# Side-chain swaps in a minibinder against a SUI1 homolog

The target is the protein translation factor SUI1 homolog from Saliceae.

Target sequence: MSEFDNAIPTAFDPFAEANAEDSGAGTKDYVHVRVQQRNGRKSLTTVQGLKKDYSYNKILKDLKKEFCCNGTVVQDPELGQVIQLQGDQRKNVSSFLVQAGIVKKENIKIHGF

Starting binder: DPEEERDLELAKRVAEENGLEILNDGLFYWDEEDDEYVLVVYSRDKNGRYFYIWVVDGEVEIQPR

In silico complex, binder last:
Amino acid sequence: MSEFDNAIPTAFDPFAEANAEDSGAGTKDYVHVRVQQRNGRKSLTTVQGLKKDYSYNKILKDLKKEFCCNGTVVQDPELGQVIQLQGDQRKNVSSFLVQAGIVKKENIKIHGF
Amino acid sequence: DPEEERDLELAKRVAEENGLEILNDGLFYWDEEDDEYVLVVYSRDKNGRYFYIWVVDGEVEIQPR
């Protein structure tokens, strides 16, 4: 059985693709952890999809302290609040969120390299 | 602080020149590996496409999200 061979060569926007997956997943609230790199040297880690009941600023403060990096919360018109962290923090953030009980391991999707 | 304000002003100017709306004040830090300041600003064009605006050592680069 061909599983979704309706692949259309479209835009290369990782956020758009991840949002489509989240919508296609139906009822689950996934947290998406991504990295963006400028010229392979500067990295930016983003965290999208945390429950709105959490204080994003408190989570950000704890992440900055724990991993000694700068970060900010972005108010995205489409995605809502997104945490941005300096560097490639994919592994660090994922471990922190699971250990703190903020997100279950099976509900985190890690994207990028 | 003065370096952050300078870099943000550069990002705003380049965004205006390229038809981009700036969405935040950016993430600013010192890159210890390359000994330079980095600012990353989030932006959007009129067609709804998102871009990062990077300012590194006074050089501005626009990167599709």

All structures and effects described here come from a structural model, so they are plausible predictions that no measurement has verified.

## Trial 1: glutamine 63 to phenylalanine

Problem: The starting binder is our template. In its fourth strand, Gln63 packs against the target's Gln36 and hydrogen-bonds to both that residue and the backbone of Gln37. Can an aromatic ring do the job?

Solution: The predicted effect is strongly negative. Phe63 rests on the target's Arg38 instead, and the binder's Phe28 and Pro64 lose their backbone hydrogen bonds across the interface. The site probably needs the amide's hydrogen bonding, which phenylalanine cannot supply.

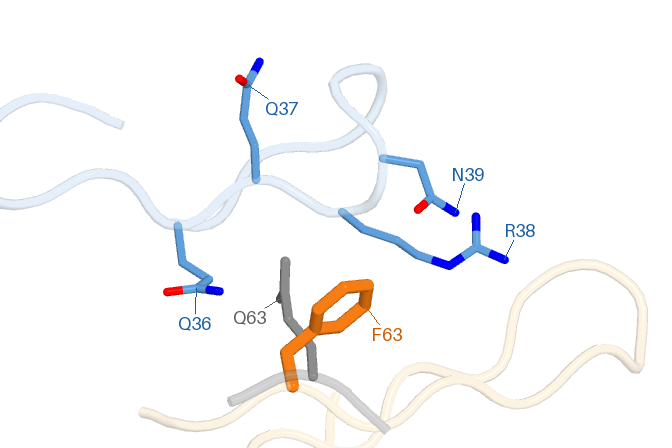
Glutamine 63 to phenylalanine near target Gln36, Gln37 and Arg38, with the old side chain gray, the new one orange and target residues blue. Only one of the repeated predictions is pictured each time, with dashes for its possible hydrogen bonds; some don't hold up in repeat predictions, and the text doesn't count them.

## Trial 2: tyrosine 29 to threonine, valine 56 to aspartate

Problem: The binder's Tyr29, in the first strand, lies against target Gln86, while Val56, in the third, touches target Arg38. What happens when both are swapped?

Solution: Predicted affinity is far lower, and the model finds no reliable placement for the binder. Lost packing at either position could be responsible, but the two swaps cannot be separated.

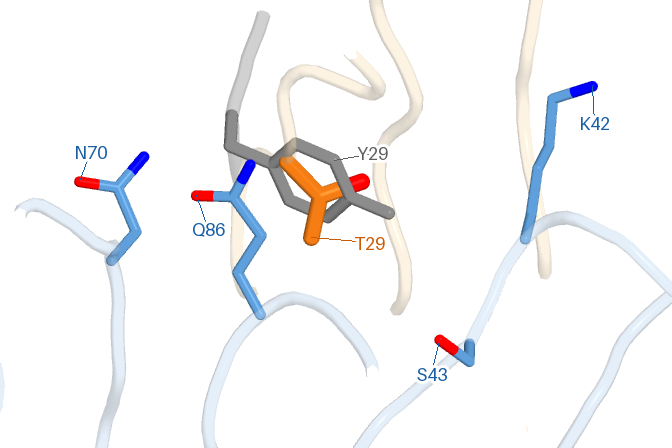
Tyrosine 29 to threonine, with target Lys42, Ser43, Asn70 and Gln86.

## Trial 3: leucine 27 to isoleucine

Problem: Leu27, in the binder's first strand, nestles against the target's Asn70, Gly71, Leu85 and Gln86. Does moving its branch point matter?

Solution: The swap is predicted to destabilize the complex. Ile27 trades Gln86 for Gln84 on the target, and the binder's Glu61 stops packing on target Arg38. Branching next to the backbone may fit this patch less well.

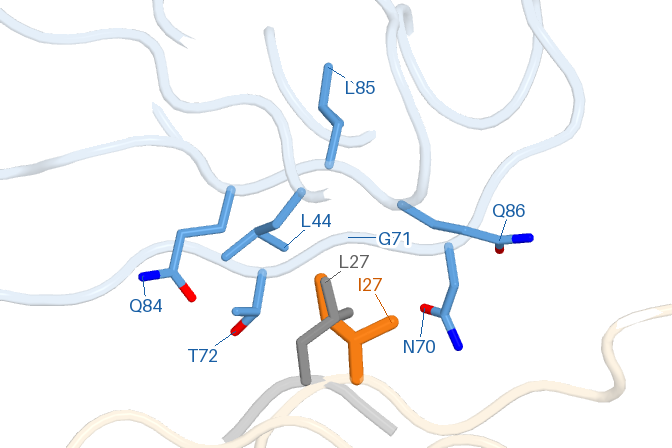
Leucine 27 to isoleucine, with target Asn70, Gly71 and Gln84 to Gln86.

## Trial 4: tyrosine 29 to histidine

Problem: Can a smaller, more polar ring stand in for the binder's Tyr29 against target Gln86?

Solution: Predicted affinity falls sharply, and the binder's position becomes uncertain. A ring alone seems insufficient; tyrosine's larger face may matter.

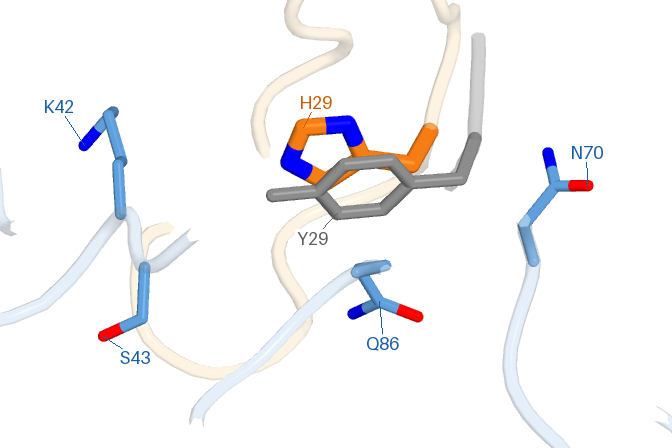
Tyrosine 29 to histidine, with target Lys42, Ser43, Asn70 and Gln86.

## Trial 5: valine 38 to tryptophan, arginine 65 to alanine

Problem: Val38, in the binder's second strand, touches target Lys42. The terminal Arg65 forms salt bridges with target Asp13 and Asp76 and leans on Phe15. What follows from enlarging one and trimming the other?

Solution: The pair is predicted to destabilize the complex severely, leaving no dependable binding geometry. Tryptophan may crowd the interface, and alanine cannot form salt bridges, but neither is tested alone.

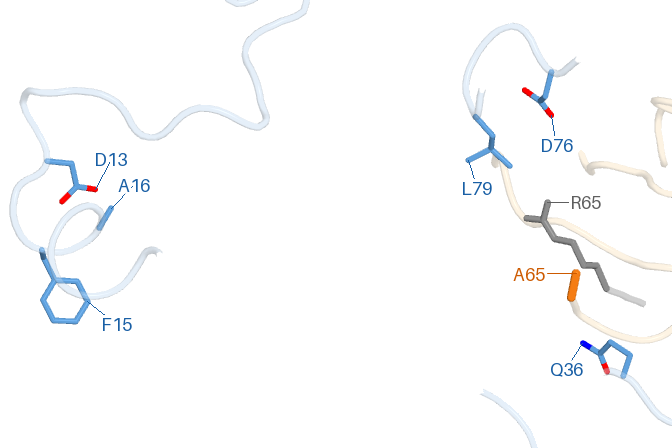
Arginine 65 to alanine, with target Asp13, Phe15 and Asp76.

## Trial 6: tryptophan 54 to tyrosine

Problem: From the binder's third strand, Trp54 spans the target's Arg38, Lys42 and Leu44. Will another aromatic serve?

Solution: The predicted effect is heavily negative, and the model cannot settle on an arrangement. Tryptophan's double ring probably covers the leucine and the greasy stems of the two basic residues more fully.

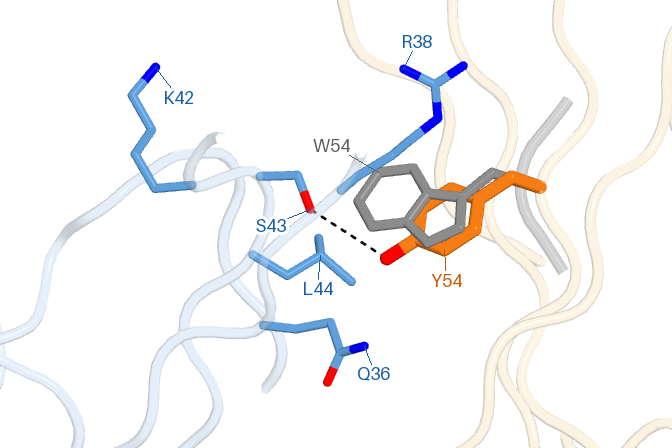
Tryptophan 54 to tyrosine, with target Arg38, Lys42 and Leu44.

## Trial 7: tyrosine 29 to glutamate

Problem: The binder's Tyr29 packs on target Gln86, with the target's Lys42 nearby. How does a negative charge fare here?

Solution: Predicted affinity is much lower, with no trustworthy pose. Threonine, histidine and glutamate all lack tyrosine's broad ring, a plausible common cause, although threonine is only tried alongside another swap.

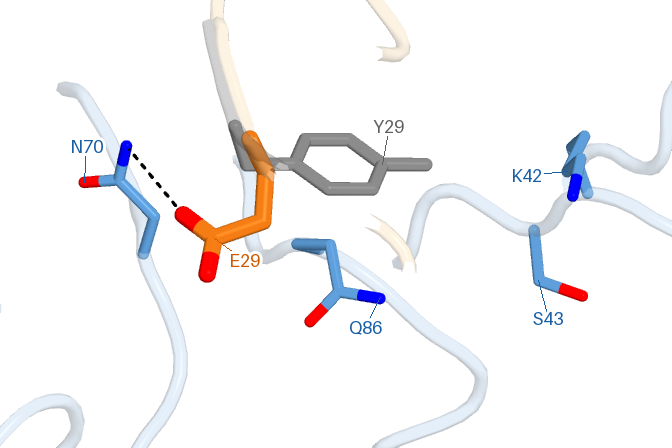
Tyrosine 29 to glutamate, with target Lys42, Ser43, Asn70 and Gln86.

## Trial 8: asparagine 24 to serine

Problem: Asn24, in a binder loop, only grazes the target's Thr72, Val74 and Gln84. What does a shorter polar side chain do?

Solution: The swap is predicted to stabilize the complex and enters the template. Ser24 packs against target Val74, and the binder's Leu27 gains contact with target Gln84. The smaller residue probably lets the loop sit more snugly.

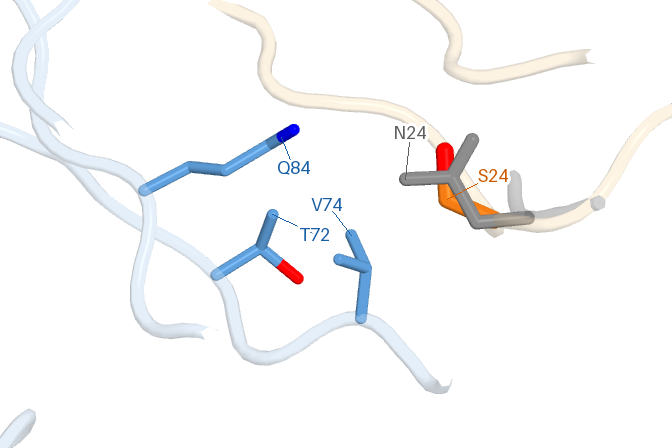
Asparagine 24 to serine, with target Thr72, Val74 and Gln84.

## Trial 9: arginine 65 to glutamine

Problem: The binder's Arg65 pairs with target Asp13 and Asp76, touches Phe15 and makes a backbone hydrogen bond to Gln36. Is a neutral polar residue enough?

Solution: Predicted affinity drops steeply. Gln65 merely brushes target Gln36, and the binder's hydrogen bond to target Asp76 shifts from Tyr42 to Tyr50. Losing the positive charge is a likely cause, consistent with the earlier alanine variant.

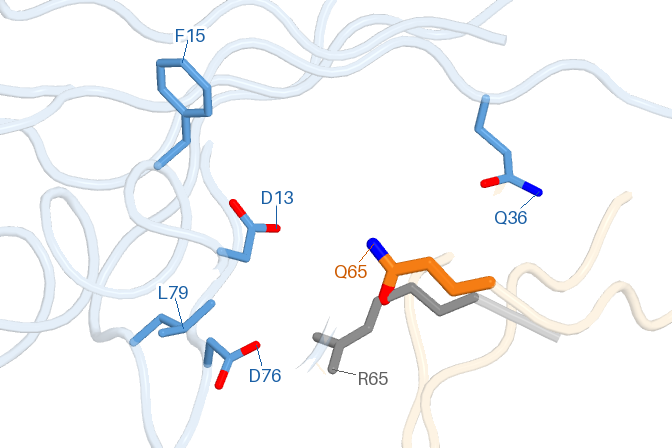
Arginine 65 to glutamine, with target Asp13, Phe15, Gln36 and Asp76.

## Trial 10: glutamate 61 to aspartate

Problem: Glu61, in the binder's fourth strand, packs and forms a salt bridge with target Arg38, and hydrogen-bonds to target Asn39. What if the acid is one carbon shorter?

Solution: The predicted effect is positive, so Asp61 joins Ser24 in the template. Only the salt bridge remains, so the contacts do not explain the gain. Perhaps a less flexible side chain pays less to hold its charge in place.

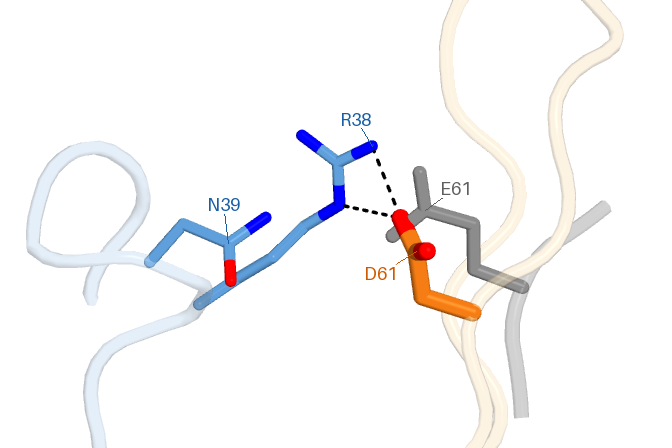
Glutamate 61 to aspartate, with target Arg38 and Asn39.

## Trial 11: tyrosine 42 to methionine

Problem: Tyr42, in the binder's second strand, lies against target Asp76 and hydrogen-bonds to it. Can a flexible, nonpolar chain substitute?

Solution: Predicted affinity is lower. Met42 only skims target Val74, Leu79 and Gln84, and the binder's Phe28 loses its backbone bond to target Asn70. A new salt bridge from binder Arg44 to target Asp76 apparently cannot compensate for the missing ring and hydroxyl.

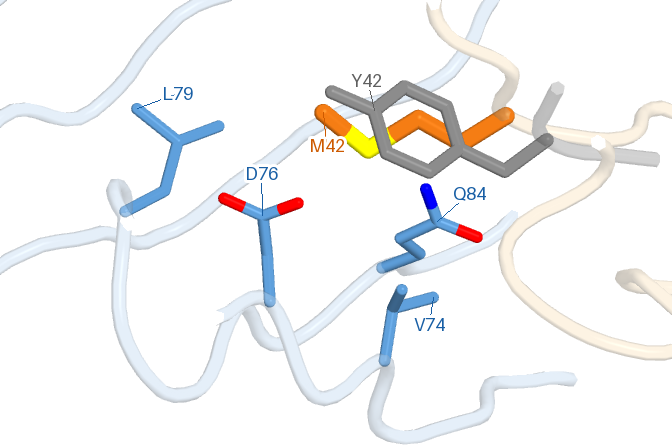
Tyrosine 42 to methionine, with target Val74, Asp76, Leu79 and Gln84.

## Trial 12: arginine 65 to glutamine, alongside Asp61

Problem: In the present template, Arg65 touches target Phe15 and pairs with target Asp76. How does glutamine fare in this setting?

Solution: Again the predicted effect is strongly negative. Gln65 hardly reaches target Gln36, and although the binder's Glu59 gains a salt bridge to target Arg38, the terminal charge still seems important.

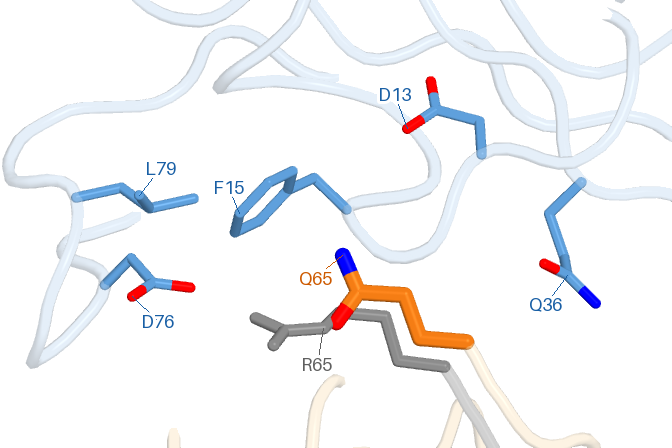
Arginine 65 to glutamine, with target Asp13, Phe15, Gln36 and Asp76.

## Trial 13: arginine 49 to tyrosine

Problem: Arg49, in the binder's third strand, has no lasting contact with the target. Does an aromatic residue change anything?

Solution: Predicted affinity is essentially unchanged, and the template keeps arginine. Tyr49 makes no lasting contact either, which probably explains the indifference.

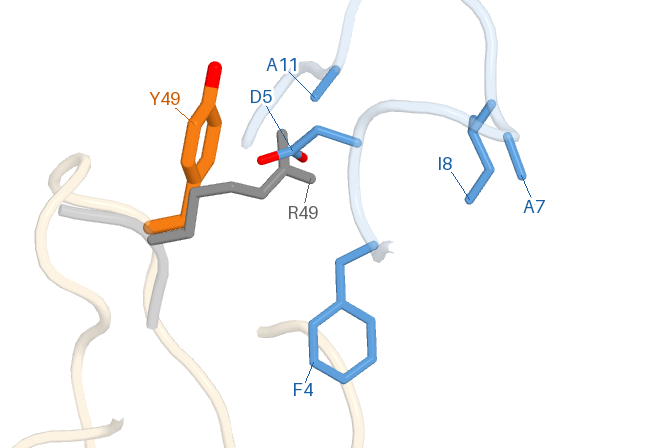
Arginine 49 to tyrosine, with target Phe4, Asp5, Ala7, Ile8 and Ala11.

## Trial 14: phenylalanine 28 to glutamate

Problem: Phe28, in the binder's first strand, meets the target only through a backbone hydrogen bond to Asn70. Does its side chain matter?

Solution: The swap is predicted to destabilize the complex. Glu28 keeps the bond, so the interface offers no explanation. The ring may support the binder's own fold.

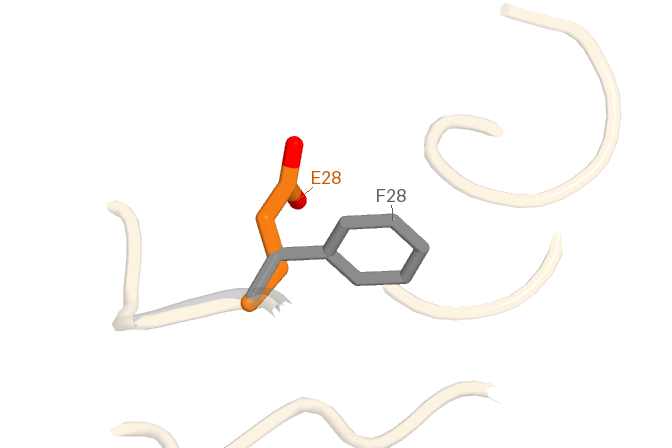
Phenylalanine 28 to glutamate, with no target residue close enough to draw.

## Trial 15: arginine 44 to isoleucine

Problem: Arg44, in the binder's second strand, lightly touches target Pro77. What does a branched hydrophobic residue offer?

Solution: The predicted effect is negative. Ile44 finds no stable contact with the target. Arginine's reach, or its charge near the target's acidic Asp76 and Glu78, may be useful.

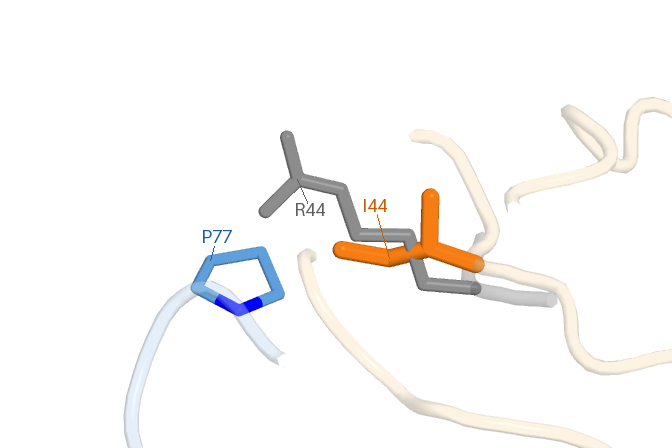
Arginine 44 to isoleucine, with target Pro77.

## Trial 16: phenylalanine 51 to alanine

Problem: Phe51, in the binder's third strand, makes no persistent target contact. What happens without its ring?

Solution: Predicted affinity is lower. Ala51 also stays clear of the target, and the binder's Leu27 shifts from target Gln84 to Gln86. The cause is unclear, but may be lost packing within the binder.

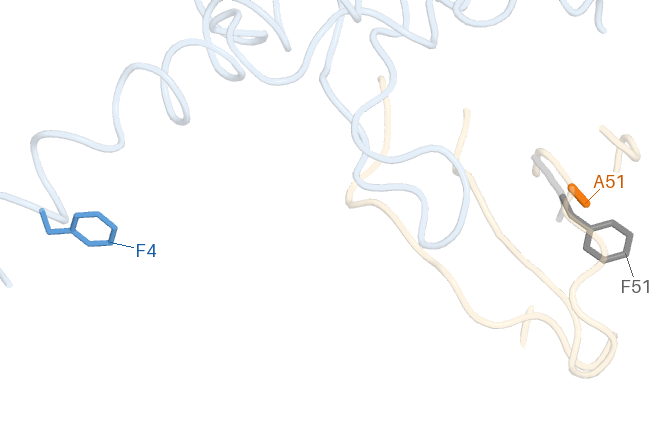
Phenylalanine 51 to alanine, with target Phe4.

## Trial 17: leucine 23 to methionine

Problem: Leu23, in a binder loop, sits at the fringe of target Gln75 and Pro77. How does a longer, unbranched chain behave?

Solution: It is predicted to destabilize the complex greatly. Met23 packs on target Pro77, but the binder's Tyr50 loses its own contact with that proline. The two may compete, though this hardly accounts for so large an effect.

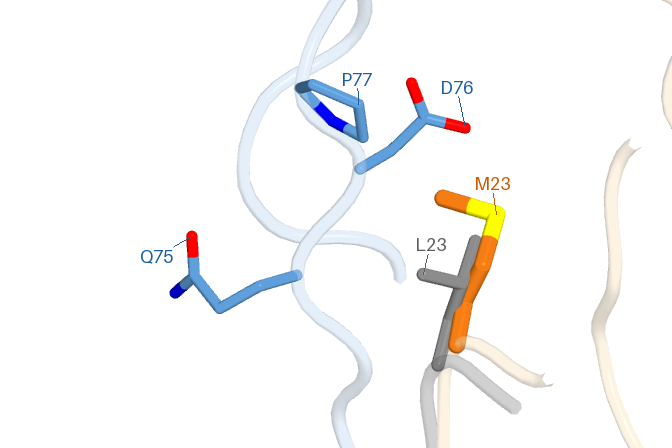
Leucine 23 to methionine, with target Gln75, Asp76 and Pro77.

## Trial 18: glutamate 33 to arginine, valine 40 to isoleucine

Problem: Glu33, in a binder loop, has no regular target partner, while Val40, in the second strand, packs on target Leu44. What do a reversed charge and an extra carbon bring?

Solution: Predicted affinity is higher, and both swaps enter the template. Arg33 stays off the target, and Ile40 keeps the Leu44 contact. The binder's Leu27, Tyr42 and Trp54 add contacts with target Gln86, Val74 and Ser43, respectively. Fuller packing by isoleucine is plausible, but neither swap can be credited alone.

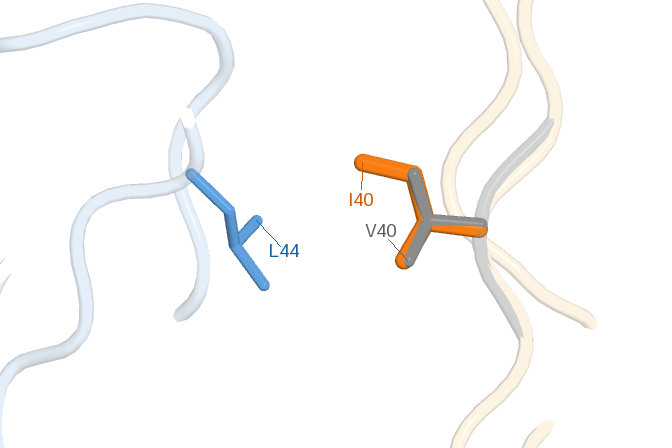
Valine 40 to isoleucine, with target Leu44.

## What the target wants from a binder

The best design carries Ser24, Arg33, Ile40 and Asp61. Its predicted affinity is far higher than the starting binder's, and its interface is modelled with confidence.

Final binder: DPEEERDLELAKRVAEENGLEILSDGLFYWDERDDEYVLIVYSRDKNGRYFYIWVVDGEVDIQPR

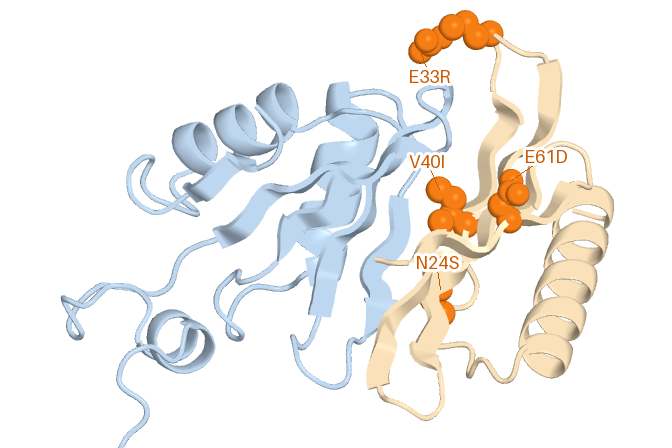
The final complex, with the target pale blue, the binder pale orange and the side chains that differ from the start as orange spheres.

The predictions favor broad aromatics and well-fitted aliphatic residues against the target's strands. On the binder, that means Trp54 across target Arg38, Lys42 and Leu44, Tyr29 on Gln86, and Leu27 against Asn70, Gly71 and Gln84 to Gln86. Binder position 40 accommodates isoleucine on target Leu44, and position 24 suits a small serine beside target Val74.

They also favor matched polar partners. Target Gln36 takes hydrogen bonds from binder Gln63, target Asp76 pairs with binder Tyr42 and Arg65, and target Arg38 suits a short acid at binder position 61. The binder's Asp31, Asp34 and Glu36 form salt bridges with target Lys42, though no trial tests them.

The predictions argue against shrinking the binder's key aromatics, neutralizing Arg65, or replacing Gln63 or Arg44 with hydrophobic residues. They also favor keeping Leu23, Phe28 and Phe51, whose side chains appear to matter despite making little or no contact with the target.